Q: What is the target?

A: It is a bacterial protein annotated as containing a damage-control phosphatase ARMT1-like metal-binding domain. The site is a helical surface near its N-terminus. All structures and binding effects here come from modelling, not from experiment.

Q: The target sequence is: MDIQLDCLPCFVQQTLSVLRRVEASEEDKERILRQVLAELSRIDLAQPPPALAQRIHADIRRLCGITDPFAEAKRHDQQLALRLLPQLQQQVEQAAEPLRAAVQLAIAGNSLDHGVYHNLTPEKALAQLQQALNLEIVGDLAHFAAELARARRILFLGDNAGEVVLDTLLLRLLPRERLTYVVRGGPILNDAGLAEAHEAGIADLVAELIDNGDDAPGTLLPRCRPQLRQRFAEADLIIAKGQGNYETLNEQAGNIFFLLRAKCPVVAQLIGCPVGTALLHHRPLPQRP

The starting 86-residue minibinder is: RRDRRRSRRDGRDRNRSEFEEDEEEEEEELEEEIHELLKQFLEALKENGTTDDENVQEIAERLLEAALQLLKLMEELDDEDFYYFF

Computed backbone of the complex, before any changes:
């Protein structure tokens, strides 16, 4: 998916959010903003939004001298999700349709993002996630279930901290020996890395837990390590979490099911759904050459 | 912290509104201005092909000013999150 002009305000807002989290003088903040605007003026729009975000945030981290501006927010979101997990696991196990409940909760895990800034108590967060069990998923769940049953090599592309904890609700319903779970290879926004996935217990639920070797908030295959590209090519079924993976993979070859909430008006319009829709979005396999 | 008892009065008298309501309106106005200025900036780049053009530079300065004003408001409001749309 190529960058649309309407996506660009988000990059400015992301820059402002980082600048609120770092200790920098007003002069330094102005200099960083000028650098971001200069980068926007030189960017080729013929690339997905996560490719632009990768460059901008790498430059911000370098200019601020900071490795991970979101470390504290990620830690909070992980702990909140872990606290809720036992109750949510019981609800999935007791649901009339456990797969539907697990998919609903995996998509709804995005609602925990940056919970410290929303004053989310465990009680409020639990209530929000339980309400997600009443929301419609737009997509063919029966087809998803059939493909899960057939697939011998399932690649699961994770997204954000906290959210990866709720992904375990879905992973527990799948055959461990067929699963590879993937996280980001470096700090980027609130995206999960190996530390977050290990803390969530994912290594016990999958045959393989790897990082993709890249620091984009999506899956830029040419930038990923060879191991990830090999797993992607070999997978019978790919589960891709979040909007950034959709933006980078929606035109890629493969049997890909996207699990996301359409938060961006541009993405919502491209898919043809209202903003806020919980999506199980499938792309059919392309014909083999 | 936001005023829990804040409510909109019948009239549209801004002098009688809470300071928080005025700041929220200013924040929304700045966000819309930034959005529009980014569109103008990219259109001017397409037409002129360089950041050195006087028109492109003028739009960039207006954009920087609006973004810095928004940053100050966001720091004063202390409750915004940016995780837009990746």

Does the model place it on the target?

A: Not with any confidence, so there are no reliable starting contacts.

Q: What do p.Phe41Leu in the binder's first helix and p.Glu61Gln and p.Leu68Tyr in its second do?

A: This design is a poorer predicted binder than the start. Its placement is still uncertain, so contacts cannot explain why.

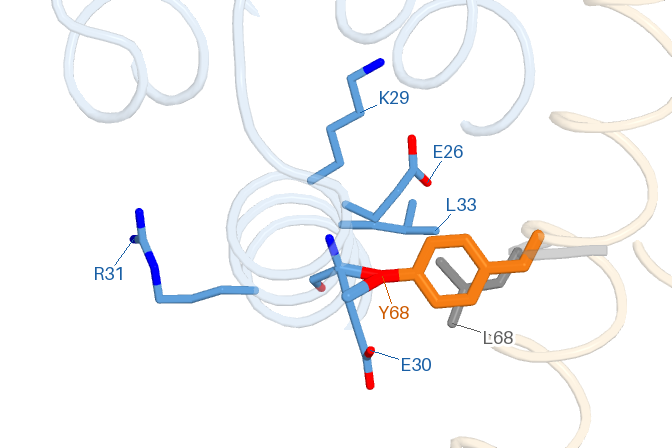
The binder's p.Leu68Tyr near target Glu26, Lys29 and Glu30, with the old side chain gray, the new one orange and target residues blue. These views use one predicted model apiece and draw its polar contacts as dashes; the description keeps to bonds found in a majority of the models.

Q: Back on the starting sequence, what about p.Asp81Gly and p.Tyr83Phe, in the C-terminal tail?

A: The predicted effect is neutral. Removing a charge and a hydroxyl leaves the binding mode unresolved, and the start remains the best design so far.

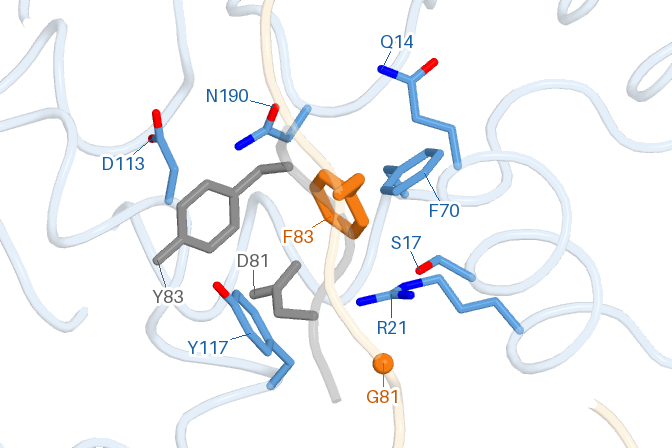
Substitutions p.Asp81Gly and p.Tyr83Phe, with target Ser17, Arg21 and Tyr117.

Q: And p.Met74Gln alone, in the second helix, where methionine has no established partner?

A: It is expected to enhance affinity, and becomes the best design so far. A credible pose appears, with Gln74 lying against target Arg20 and hydrogen-bonding to it. An amide is a better hydrogen-bond acceptor than methionine's sulfur, which probably helps locate the helix.

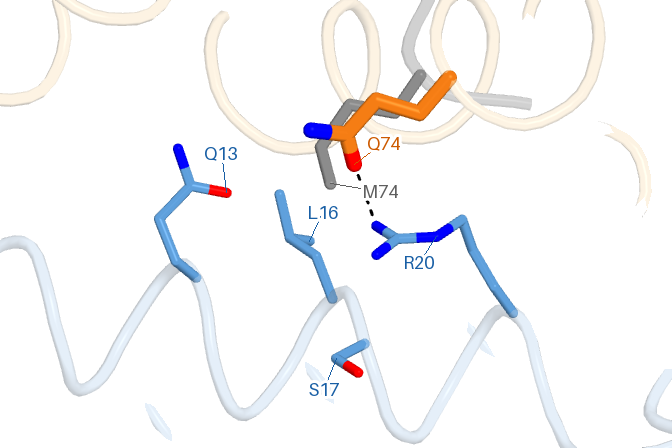
Substitution p.Met74Gln, with target Leu16 and Arg20.

Q: The next design combines p.Glu31Lys, p.Gln74Met and p.Tyr84Phe. Binder Glu31 hydrogen-bonds to target Gln13, Gln74 to Arg20, and Tyr84 grazes Ser17 and Phe70. What happens?

A: The modelled interaction gets weaker, and the pose becomes uncertain again. That fits a role for Gln74, although the charge reversal at position 31 or the tail substitution could contribute.

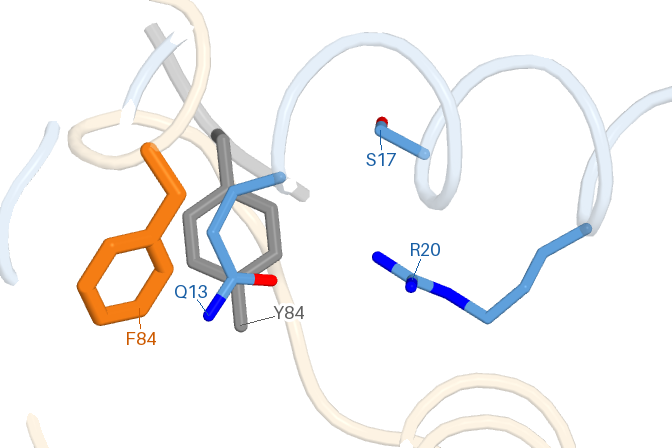
Substitution p.Tyr84Phe laid onto the earlier pose, with target Gln13, Ser17 and Arg20.

Q: What of p.Ile34Thr and p.Glu43Ile in the first helix? Ile34 just reaches target Val12, and Glu43 has no consistent partner.

A: The design comes out far behind in the prediction, with no dependable placement. Such sparse contacts hardly explain that. Both new residues branch at the beta carbon and may destabilize the helix.

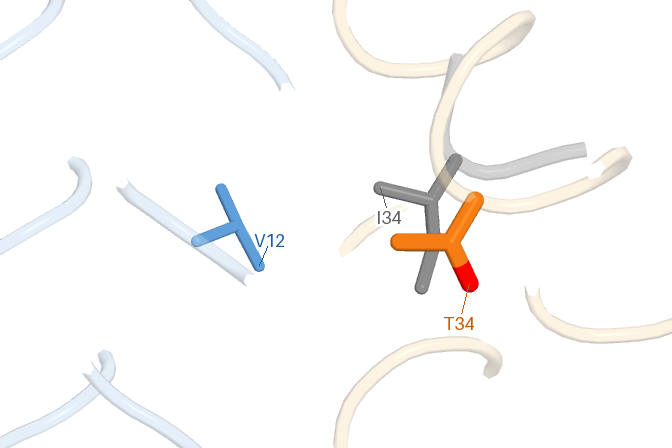
Substitution p.Ile34Thr, with target Val12.

Q: Binder Leu38 rests on target Leu8, Pro9 and Val12, Ala67 meets Leu33, and Phe85 brushes Lys263. How do p.Leu38Gln, p.Ala67Pro and p.Phe85Met fare?

A: They are expected to reduce affinity sharply, and the model can no longer place the binder. Glutamine brings a polar group to a hydrophobic patch, while proline interrupts a helix's backbone hydrogen bonds. Either could be responsible.

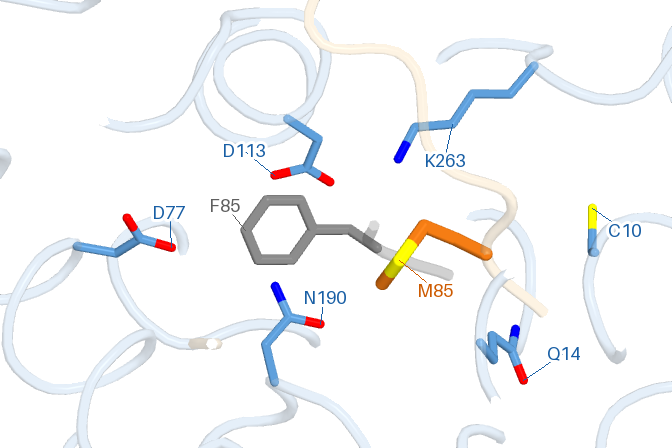
Substitution p.Phe85Met laid onto the earlier pose, with target Asn190 and Lys263.

Q: And p.Leu64Phe with p.Asp81His? Leu64, in the second helix, sits against target Leu33, Arg34 and Leu37, while Asp81 skims Val116 and His118.

A: This is a poorer predicted binder, again without a trustworthy pose. A rigid ring may be too bulky at position 64, though the tail substitution is not ruled out.

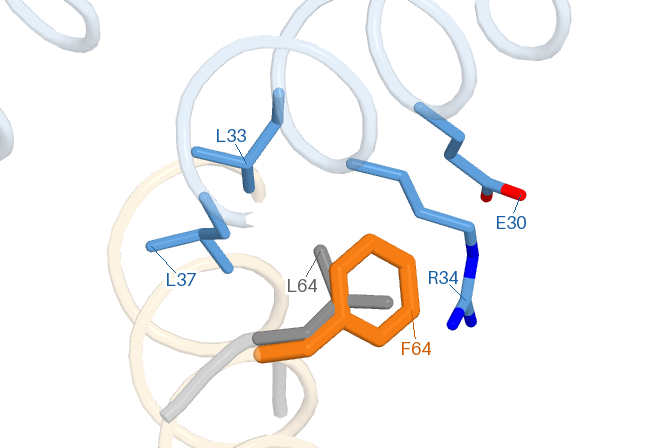
Substitution p.Leu64Phe, with target Leu33, Arg34 and Leu37.

Q: What about p.Asp81Glu and p.Phe82Tyr? Asp81 has those same faint contacts, and Phe82 is just within reach of target Arg20 and Arg21.

A: The modelled interaction is essentially unchanged. Glu81 leans on target His118, and Tyr82 lies against Gly115, with a hydrogen bond between their backbones. Binder Phe86, however, leaves target Pro50 and Pro217, so the tail seems to trade contacts. The best design so far still carries only p.Met74Gln.

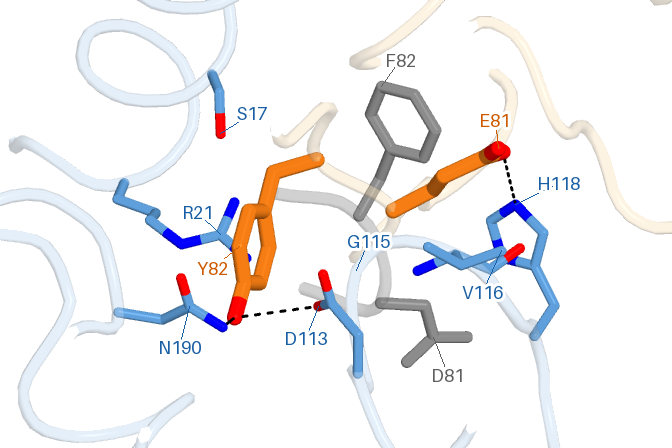
Substitutions p.Asp81Glu and p.Phe82Tyr, with the old binder laid onto the new pose near target Gly115 and His118.

Q: Binder Glu75 touches target Arg20 and forms a salt bridge with Lys29, though it is also near the like-charged Glu26. Phe85 grazes Lys263. What follows from p.Glu75His and p.Phe85Tyr?

A: The predicted effect is strongly negative, and no reliable pose remains. Losing an acid between two basic target residues is a plausible cause, but it is not separated from the added hydroxyl at position 85.

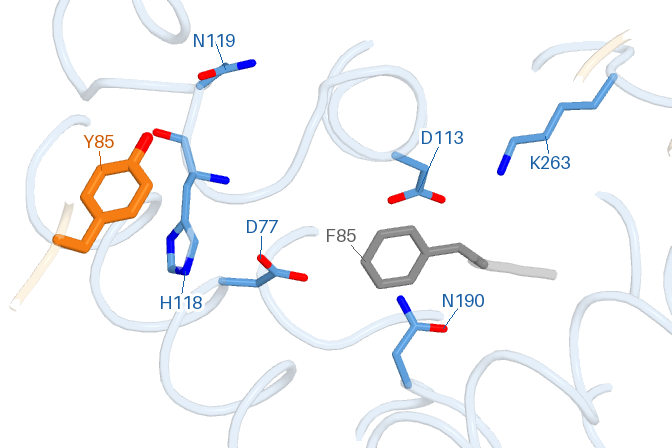
Substitution p.Phe85Tyr laid onto the earlier pose, with target Asn190 and Lys263.

Q: How about p.Ser7His and p.Leu64Val? Ser7, in the N-terminal loop, has no lasting contact, and Leu64 meets target Leu33, Arg34 and Leu37.

A: The pair comes out ahead in the prediction, making this the best design so far. The pose shifts: Val64 nestles against target Glu30 and Arg34, His7 stays free, and binder Phe86 loses target Pro50 and Pro217. A smaller side chain may let the helix seat better, consistent with the phenylalanine result, though neither design isolates position 64.

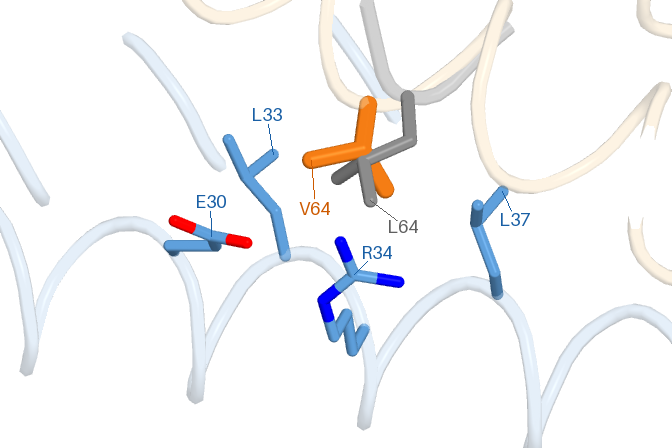
Substitution p.Leu64Val, with target Glu30, Leu33, Arg34 and Leu37.

Q: On that background, what do p.Leu38Val, p.Phe41Trp and p.Leu63Thr do? Leu38 covers target Leu8, Pro9 and Val12, Phe41 touches Ser41, and Leu63 touches Leu37.

A: The modelled interaction gets stronger, and all three carry forward in a different pose. Val38 keeps target Pro9 and Val12, Trp41 spreads over Leu37, Leu40 and Ser41, and Thr63 has no regular partner. The larger indole may take over Leu37 as its neighbours shrink, while valine, unlike the earlier glutamine, keeps position 38 hydrophobic. The credit cannot be divided.

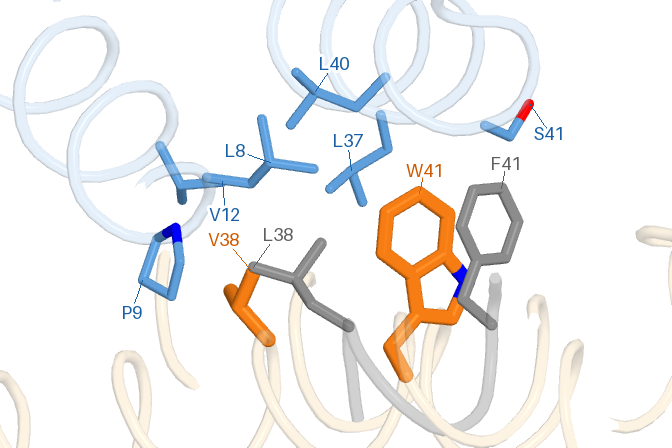
Substitutions p.Leu38Val and p.Phe41Trp, with target Pro9, Val12, Leu37, Leu40 and Ser41.

Q: Binder Leu42 lies on target Leu8, the loop residue Thr51 brushes Ser41, and Leu68 meets Glu30. What about p.Leu42Met, p.Thr51Glu and p.Leu68Ile?

A: This is a much poorer predicted binder. In its altered pose, Met42 reaches target Leu5 and Leu8, Glu51 gains a hydrogen bond to Ser41 and a salt bridge with Arg42, and Ile68 keeps Glu30. These contacts do not explain the loss, a reminder that added interactions need not improve a design.

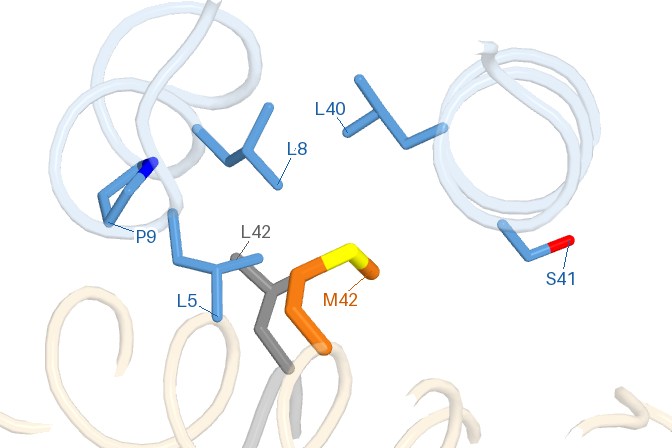
Substitution p.Leu42Met, with target Leu5 and Leu8.

Q: And p.Gly11Phe alone, at a loop position with no stable target contact?

A: The design comes out about level in the prediction and is not kept. The pose shifts, but Phe11 finds no lasting partner, so the ring presumably has nothing to contribute.

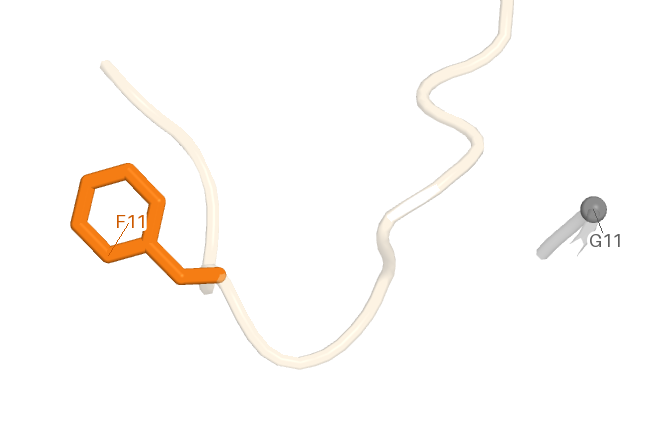
Substitution p.Gly11Phe, with the old binder laid onto the new pose and no target residue near enough to draw.

Q: What of p.Arg6Gly and p.Leu68Met? Arg6 has no regular contact, and Leu68 touches target Glu30.

A: Together they are expected to enhance affinity, giving a new best design so far. With a shift in pose, Met68 extends across target Glu26, Lys29 and Glu30, while Gly6 stays unengaged. A flexible, uncharged, unbranched chain may fit along the carbon stems of those charged residues, though removing the loop arginine could also matter.

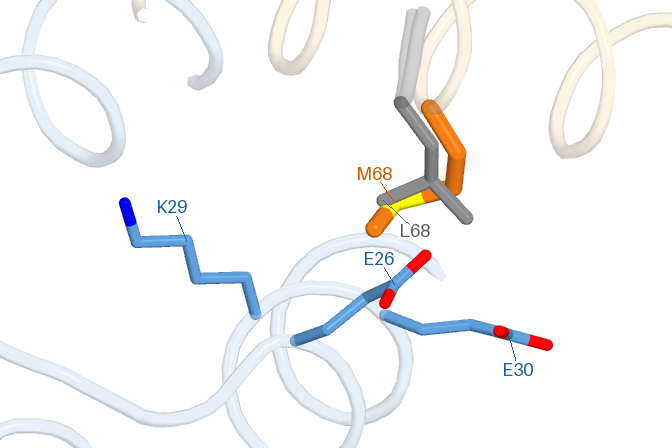
Substitution p.Leu68Met, with target Glu26, Lys29 and Glu30.

Q: Binder Leu42 rests on target Leu8, Glu61 forms a salt bridge with Arg34, and Met68 spans Glu26, Lys29 and Glu30. How do p.Leu42Phe, p.Glu61Pro and p.Met68Lys fare?

A: The modelled interaction gets far weaker, and the placement becomes unreliable. Proline removes the salt bridge and may distort the helix, lysine brings a like charge beside target Lys29, and phenylalanine may crowd Leu8. Any of these could contribute.

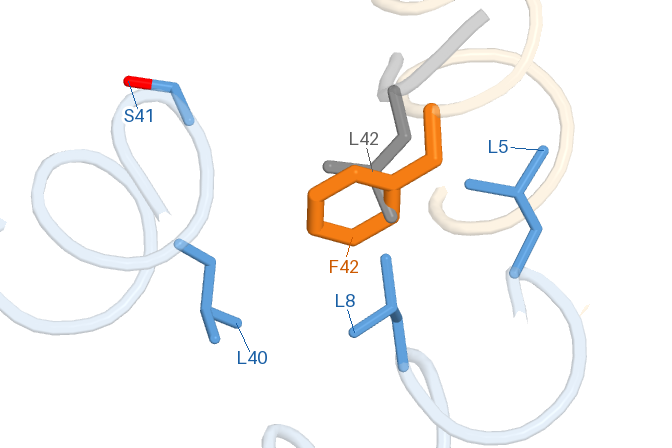
Substitution p.Leu42Phe, with target Leu5, Leu8 and Leu40.

Q: Which design is best overall?

A: The one carrying p.Arg6Gly, p.Ser7His, p.Leu38Val, p.Phe41Trp, p.Leu63Thr, p.Leu64Val, p.Leu68Met and p.Met74Gln. It is a far better predicted binder than the start, with a confidently modelled interface.

Its sequence is: RRDRRGHRRDGRDRNRSEFEEDEEEEEEELEEEIHELVKQWLEALKENGTTDDENVQEIAERTVEAAMQLLKLQEELDDEDFYYFF

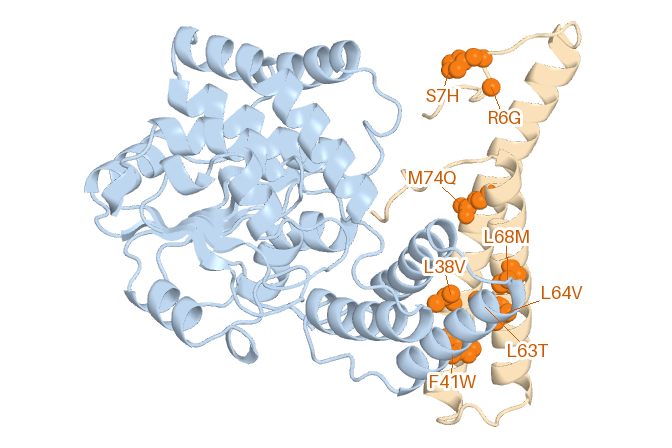
The whole final complex, with the target pale blue, the binder pale orange and side chains that differ from the start as orange spheres.

Q: So what does this target want from a binder?

A: The predictions favor two helices with a hydrophobic contact face and polar edges. On the first, compact Val38 covers target Pro9 and Val12, with His35 also on Pro9. Broad Trp41 covers target Leu37, Leu40 and Ser41, while Leu42 and Leu45 meet Leu8 and Ser41 respectively.

On the second, they favor small Val64 against target Glu30, Leu33 and Arg34, Ala67 against Leu16, and flexible Met68 along Glu26, Lys29 and Glu30. Binder Leu71 lies among target Leu16, Leu19, Arg20 and Lys29. At the edges, binder Glu27 and Glu61 form salt bridges with target Arg20 and Arg34. Gln74, the only gain traced to a single substitution, rests on Arg20.

The predictions tend to disfavor helix prolines, a polar residue at binder position 38, a ring at 42 or 64, lysine at 68 and loss of the acid at 75, although each appears only alongside other substitutions. Changes confined to the terminal loops bring no predicted gain.